Design review of a minibinder against YopX

The target is the bacterial protein YopX: MMKIRKGTYTVYKGIEMVITEYYGHGILNPEIENHREISYSKELGKLKGFELDNNSDRFFKDIRVDKLNNAYRVDTKGIYKGDEFLLWGYNEKRDVIGLITYNEEIAKKYDFIKLSDSYIKEVSPSEIEKIWEERTKSEFDLPLPEEIKEKKIIYQKEE

The starting design is a minibinder of 94 residues: SKQEVKEKVFEILEKNNRELISEESLEFLESALSKFVKSDEDFEQMYFLKKAKLILSQIKRKFKEAITQESLKEIMDALNAIIEKLGVKLGDEV

The predicted pose of the binder on its target:
Amino acid sequence: MMKIRKGTYTVYKGIEMVITEYYGHGILNPEIENHREISYSKELGKLKGFELDNNSDRFFKDIRVDKLNNAYRVDTKGIYKGDEFLLWGYNEKRDVIGLITYNEEIAKKYDFIKLSDSYIKEVSPSEIEKIWEERTKSEFDLPLPEEIKEKKIIYQKEE
Amino acid sequence: SKQEVKEKVFEILEKNNRELISEESLEFLESALSKFVKSDEDFEQMYFLKKAKLILSQIKRKFKEAITQESLKEIMDALNAIIEKLGVKLGDEV
């Protein structure tokens, strides 16, 4: 099973956790701007201060950003027809990868379909030459850990 | 139908303490569900369903008395059933 990651992460108490993409920072409360939600799979065991969400089987915690020691962005990219694209996801039932772009010129060049906020092209995994994760600075003023910084090759078509 | 799912979500909220939820939060939820209803693309539908689930979870945590765990589970079960049928795995885990 191919796992395509896209999101913001932190290593907290030795576990790589997801920093929830916070929808509309000011929609709920200005005080929320200094807090974020972090979460990890319940299979890793309960940590103090986390609460189980039975709908997702994840432990969640609301935490002040200044209590985090690091944060980083993970994006998954691939090579399609010799060019680099962001990967949005994988559809297991139709066995297609979703390439996404926000660039109209690139979307036109490769015949992407226009969506509400983006452009997508569904391609067979066999059309992707290489897949890797890129790790970059997040939107927070927090360091990217050195051991996380290197690209992680997920797949590379040989020969 | 997708429109019926959207209507069910708000119907369940009306049976709870909806007035405790900020109007801004309800507008974001309505927007996400509306975009889900309007979309014909599996990846886009999944994206907005996950957004709706995220907003609902934040509503429950922020406005704890606005909806019971039972009602929230009923909503989440309905959304998760559609998510299972779509079969899309997005990069976002929450």

All structures and binding outcomes described here are computed predictions, not measurements.

The first variant changes D to E at position 92, in a binder loop near the like-charged target E21. Predicted binding is unchanged, so the starting design remains the baseline. E92 gains a backbone hydrogen bond with target K6, but its negative charge still sits near E21.

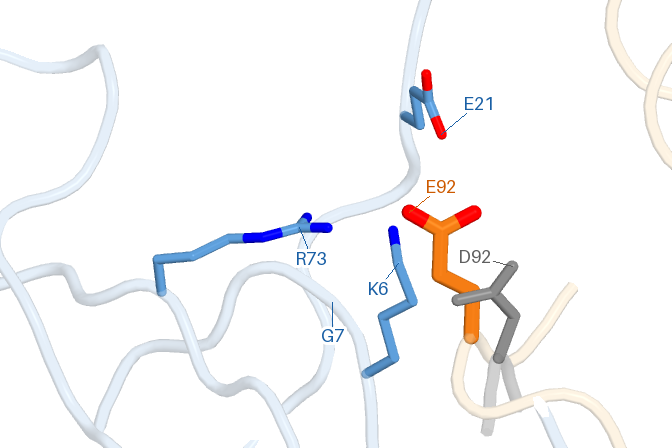
D to E at position 92 near target K6 and E21, with the old side chain gray, the new one orange and target residues blue. Only one of the repeated predictions is pictured each time, with dashes for its possible hydrogen bonds; a bond that most other predictions lack is treated as absent in the text.

Binder F28, in helix 2, rests against target I27, and the next mutation is F to I at position 28. It is predicted to be neutral and is not kept. Isoleucine meets target G24 and L28 instead, suggesting that this loop accepts either hydrophobic shape.

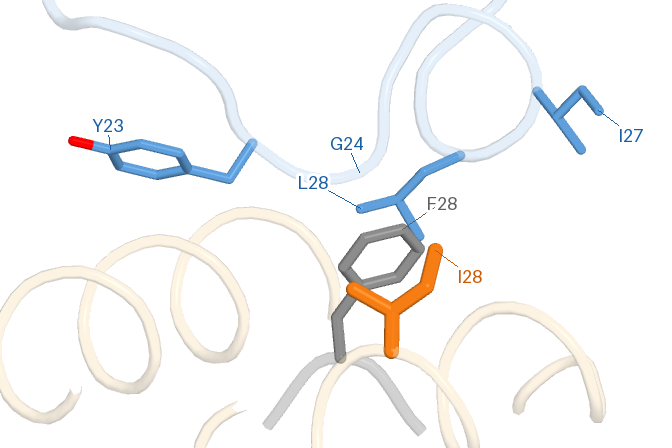
F to I at position 28, with target G24, I27 and L28.

M to N at position 76 replaces a helix 4 residue that only grazes target N55. Predicted affinity increases greatly, and this variant becomes the baseline. N76 also only grazes N55, while binder E41 gains contact with target I120 and binder F43 with target V96. The binder may settle differently, but the local contacts do not explain so large a gain.

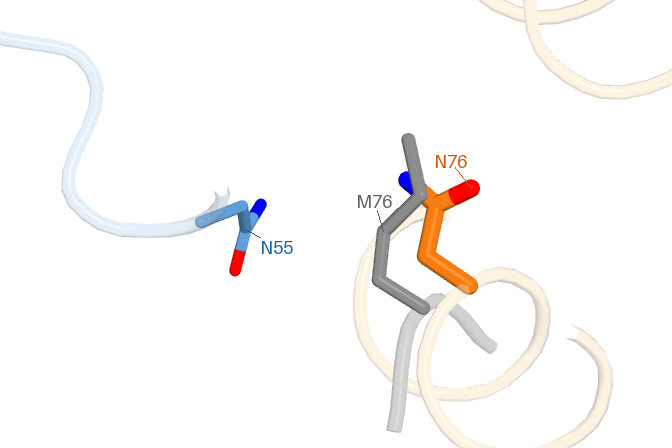
M to N at position 76, beside target N55.

Three mutations come together: E to D at position 24, I to R at position 55 and D to T at position 92. The old residues respectively brush target H25, pack against I27 and lie near E21. The variant comes out far behind in the prediction. R55 lies against target Y22, D24 and T92 make only glancing contacts, and binder D42 loses its hydrogen bond to target N91. A charge at the hydrophobic position 55 may be costly, but its effect is not isolated.

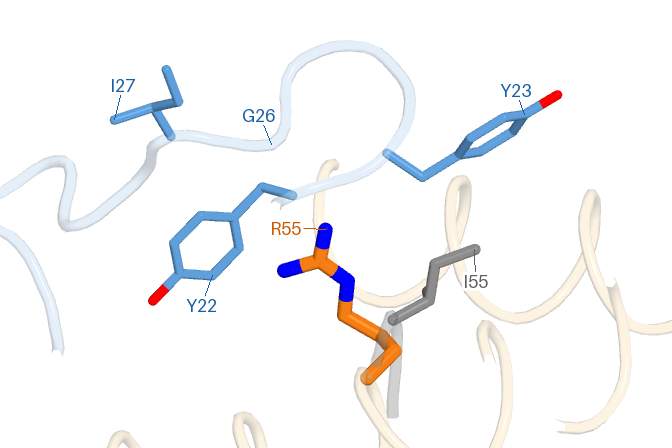
I to R at position 55, with target Y22, Y23 and I27.

Another variant combines F to Y at position 28, L to Y at position 54 and R to K at position 61. In the baseline, F28 touches target G24, L54 sits against target T20 and Y23, and R61 forms a salt bridge with target E37. Predicted binding is sharply reduced. No reliable placement emerges, so crowding by the larger Y54 and poorer pairing by the shorter K61 are only possibilities.

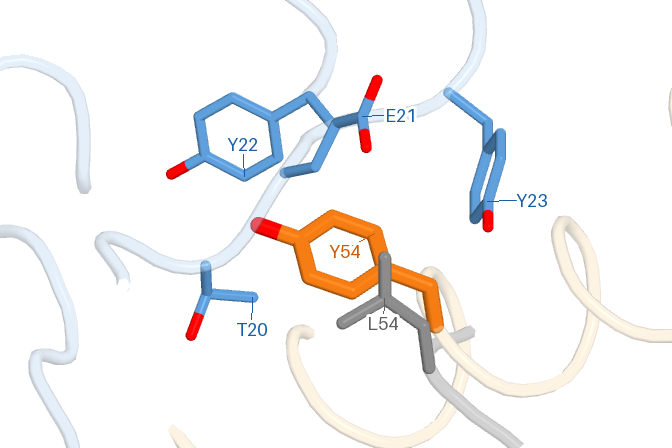
L to Y at position 54, with target T20 through Y23.

K to A at position 85 shortens a helix 4 residue whose backbone hydrogen bonds to target K93. The mutation is predicted to be strongly deleterious. That bond survives, but binder G91 loses its backbone bonds with target K6 and W88, which suggests an indirect disturbance of the binder's tail.

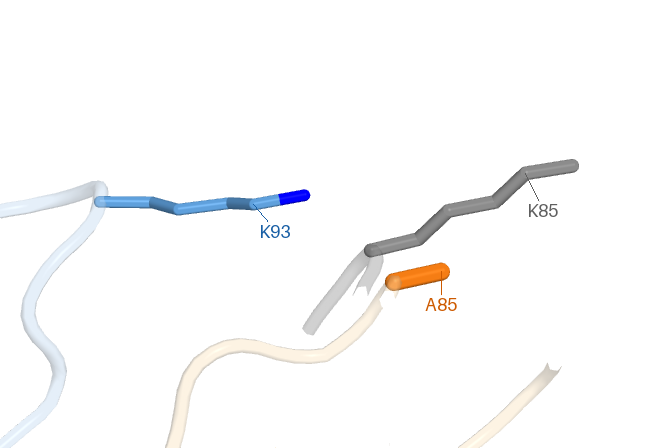
K to A at position 85, beside target K93.

The neighboring binder L86 has only marginal contact with target N91 and K93. With L to N at position 86, predicted affinity decreases steeply. N86 makes no lasting target contact. Despite some gains elsewhere, binder F43 loses target V96 and I120, and binder K35 loses its salt bridge to target D117. Leucine may support the binder's own fold.

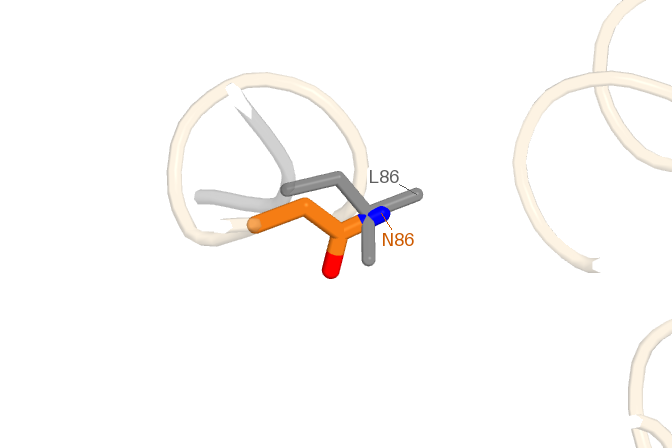
L to N at position 86, with the old binder overlaid on the new pose.

F to E at position 43 alters a helix 3 residue nestled among target W88, G89, Y90, N91, V96, G98, I120 and E122. Predicted binding is greatly reduced, and the binder has no dependable docked position. Glutamate probably fails here because it gives up aromatic packing and puts a charge in a largely hydrophobic pocket beside the acidic E122.

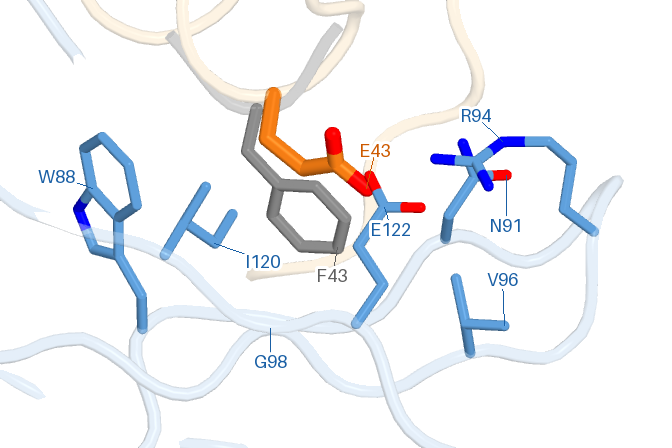
F to E at position 43, overlaid on the baseline pose, with target W88, V96, I120 and E122.

F to A at position 43 comes with K to R at position 85 and E to P at position 93. F43 fills that pocket, the K85 backbone bonds to target K93, and E93 pairs with target K3 while touching V18. This variant falls far behind in the prediction, with no trustworthy complex. An emptied pocket is a plausible cause, though the other mutations may contribute.

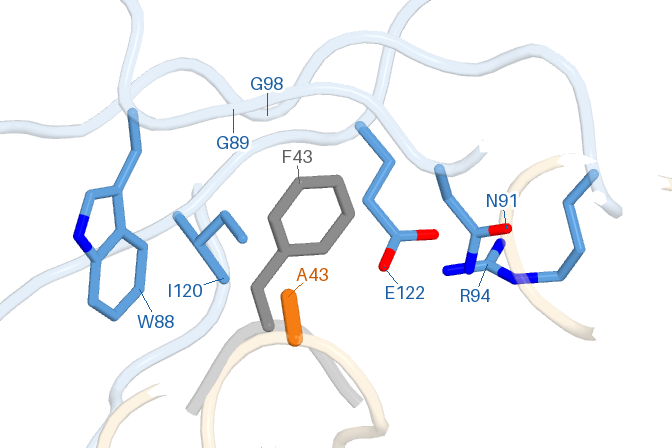
F to A at position 43, overlaid on the baseline pose, with target W88, N91 and I120.

Next come E to K at position 23, K to R at position 62 and D to E at position 92. Binder E23 has no stable target contact, K62 skims the target loop from G26 to N29, and D92 lies near target E21. Predicted affinity decreases substantially. R62 reaches target H25, K23 stays unengaged and E92 makes only faint contacts. The bonds from binder K35 to target D117 and binder G91 to target K6 disappear, with no clear link to any one mutation.

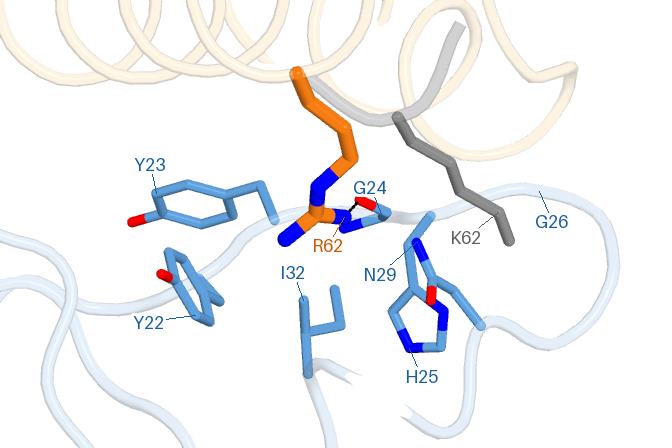
K to R at position 62, with target H25, G26 and N29.

In the binder's strand and tail, V to M at position 88 joins L to F at position 90 and E to L at position 93. V88 touches target N91, L90 target W88, and E93 target K3 and V18. The combination is predicted to be highly deleterious. M88 and F90 keep their partners, but the K3 salt bridge goes, as do backbone bonds to target K93 and K6. The added hydrophobic bulk apparently cannot replace these polar links.

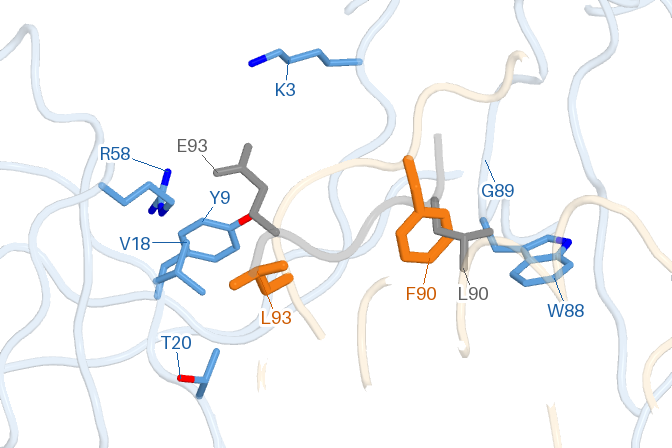
E to L at position 93 and L to F at position 90, with target K3, V18 and W88.

E to I at position 24, F to V at position 28 and K to Y at position 51 change residues that respectively graze target H25 and rest on G24 and Y23. Predicted binding is much reduced, and the binder's placement is uncertain. Two beta-branched residues may destabilize helix 2, or Y51 may crowd target Y23.

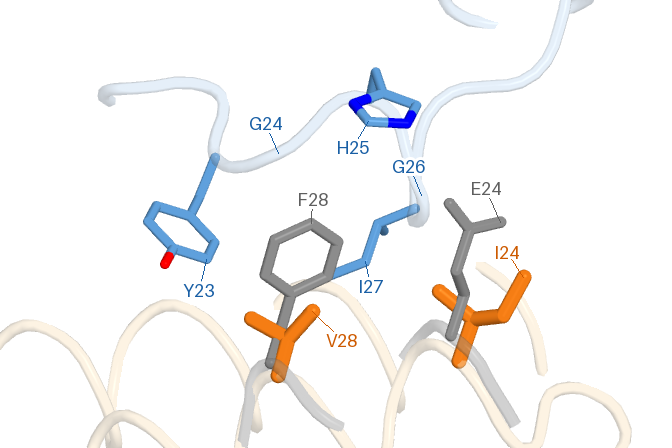
F to V at position 28 and E to I at position 24, overlaid on the baseline pose, with target Y23 through I27.

D to E at position 42 is combined with K to A at position 85 and D to E at position 92. D42 hydrogen bonds to target N91 and forms a salt bridge with R94, close to E122; the other two sit by target K93 and E21. The variant comes out far behind in the prediction, without a credible docked structure. The longer E42 may fit poorly, but A85 is already costly alone on this baseline.

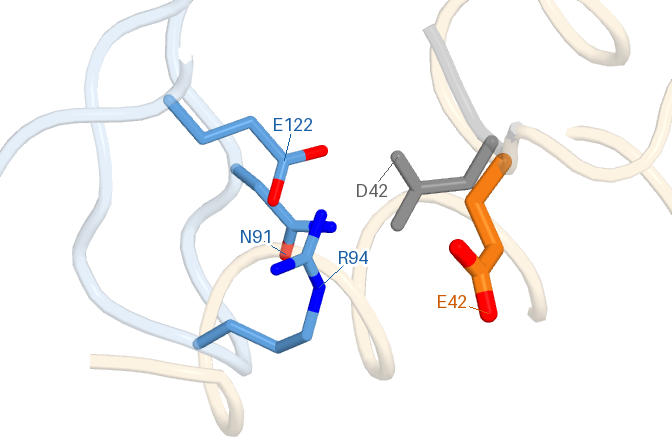
D to E at position 42, overlaid on the baseline pose, with target N91, R94 and E122.

E to H at position 41 is combined with K to R at position 62 and K to A at position 85. E41 lies against target L115 and I120 near the like-charged E122, K62 skims target G26 to N29, and the K85 backbone bonds to target K93. Predicted binding is improved, and all three mutations join N76 in the baseline. H41 keeps the packing and adds contact and a hydrogen bond with E122. R62 rests on target Y22 and bonds to the G24 backbone, while A85 keeps the K93 bond. Relief of charge repulsion and a firmer hold on the loop may outweigh any cost of alanine, though no mutation can be credited alone.

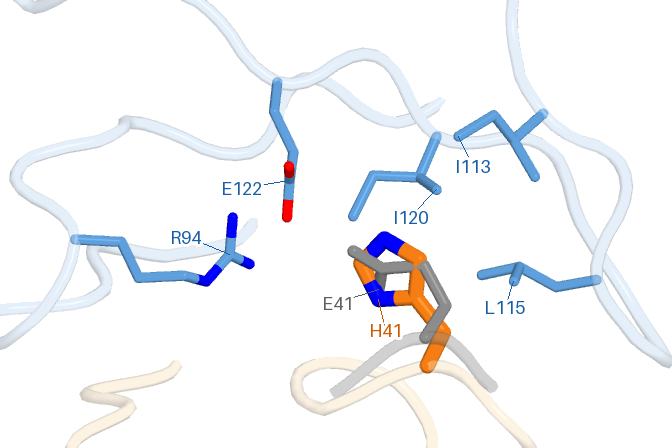
E to H at position 41, with target L115, I120 and E122.

The next variant carries E to Y at position 44, R to Y at position 61 and G to Y at position 87. E44 touches target L115 and hydrogen bonds to S116, R61 pairs with target E37 and lies against E51 and F60, and G87 shares a backbone bond with target E92. Predicted affinity decreases sharply, leaving no well-defined complex. The bulky rings could disrupt these polar links or strain the glycine-containing loop.

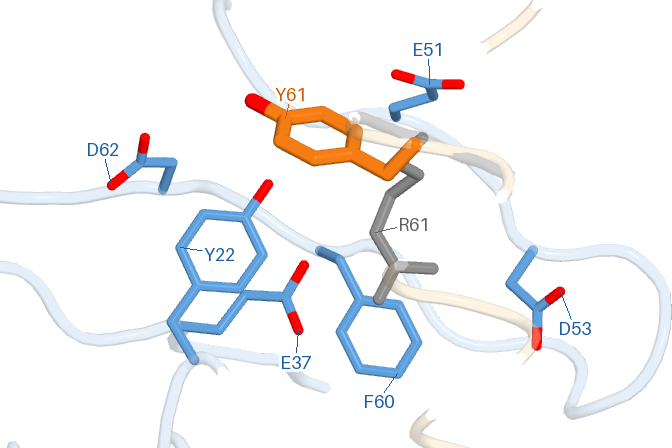
R to Y at position 61, overlaid on the baseline pose, with target E37, E51 and F60.

S to G at position 1 accompanies two reversions, R to K at position 62 and N to M at position 76. S1 has no persistent target contact, R62 engages target Y22 and G24, and N76 now rests on target N55. Predicted binding is essentially unchanged, and the baseline stays. K62 keeps the G24 bond and touches target H25, while M76 still meets N55. Neither R62 nor N76 appears essential in this setting, despite the earlier gain from N76.

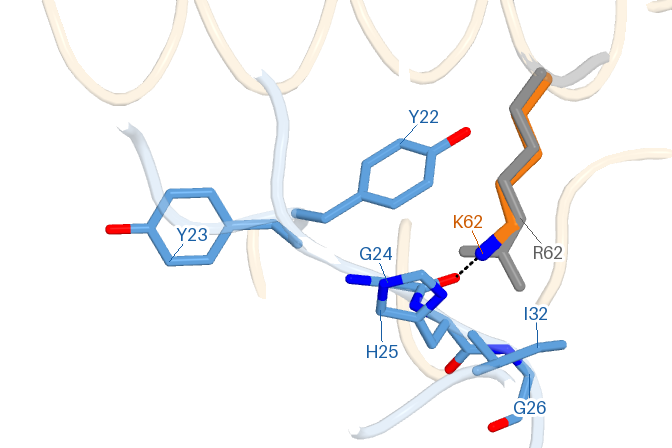
R to K at position 62, with target Y22, G24 and H25.

H to N at position 41 replaces the ring that contacts target L115, I120 and E122 and hydrogen bonds to E122. This is predicted to be strongly deleterious. N41 retains the bond and the L115 contact but loses packing with I120 and E122, and binder E24 and F28 lose contact with target G24. The hydrogen bond alone seems insufficient, so the ring's packing probably matters too.

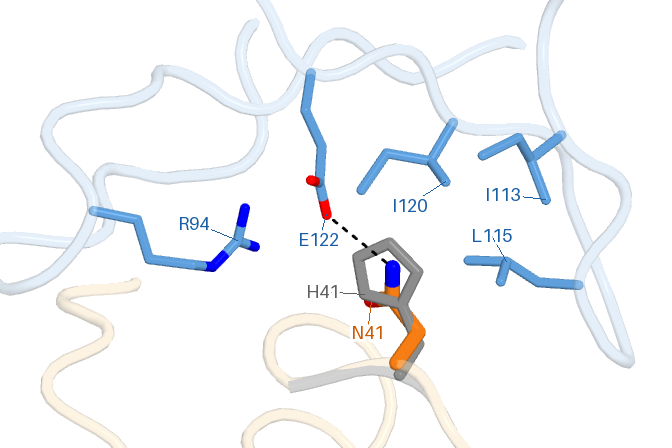
H to N at position 41, with target L115, I120 and E122.

The best design carries E to H at position 41, K to R at position 62, M to N at position 76 and K to A at position 85, and it comes out far ahead of the start in the prediction.

Its sequence is: SKQEVKEKVFEILEKNNRELISEESLEFLESALSKFVKSDHDFEQMYFLKKAKLILSQIKRRFKEAITQESLKEINDALNAIIEALGVKLGDEV

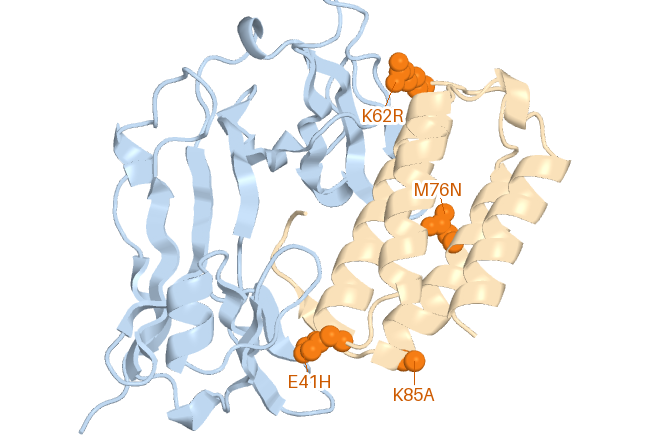
The final complex, with the target pale blue, the binder pale orange and side chains that differ from the start as orange spheres.

Against YopX, the predictions favor phenylalanine at binder position 43, in the pocket lined by target W88, V96 and I120, and histidine at 41, which both packs and hydrogen bonds beside target E122. In the modelled interface, binder D42 pairs with target R94, E44 with target S116 and R61 with target E37, while hydrophobic L54 and I55 cover target T20, F60 and Y23. These five binder residues change only in combinations, so their individual importance is less certain.

The predictions also favor preserving the backbone hydrogen bonds from binder positions 87 to 93 to target E92, Y90, W88 and K6, with leucine just before them at 86. They tolerate phenylalanine or isoleucine at 28, lysine or arginine at 62 and either acid at 92 in at least one setting, while the effects of N76 and A85 appear to depend on the other mutations present. They disfavor an acid in the position 43 pocket, asparagine at 41 or 86, and combinations that trade established salt bridges and hydrogen bonds for bulk.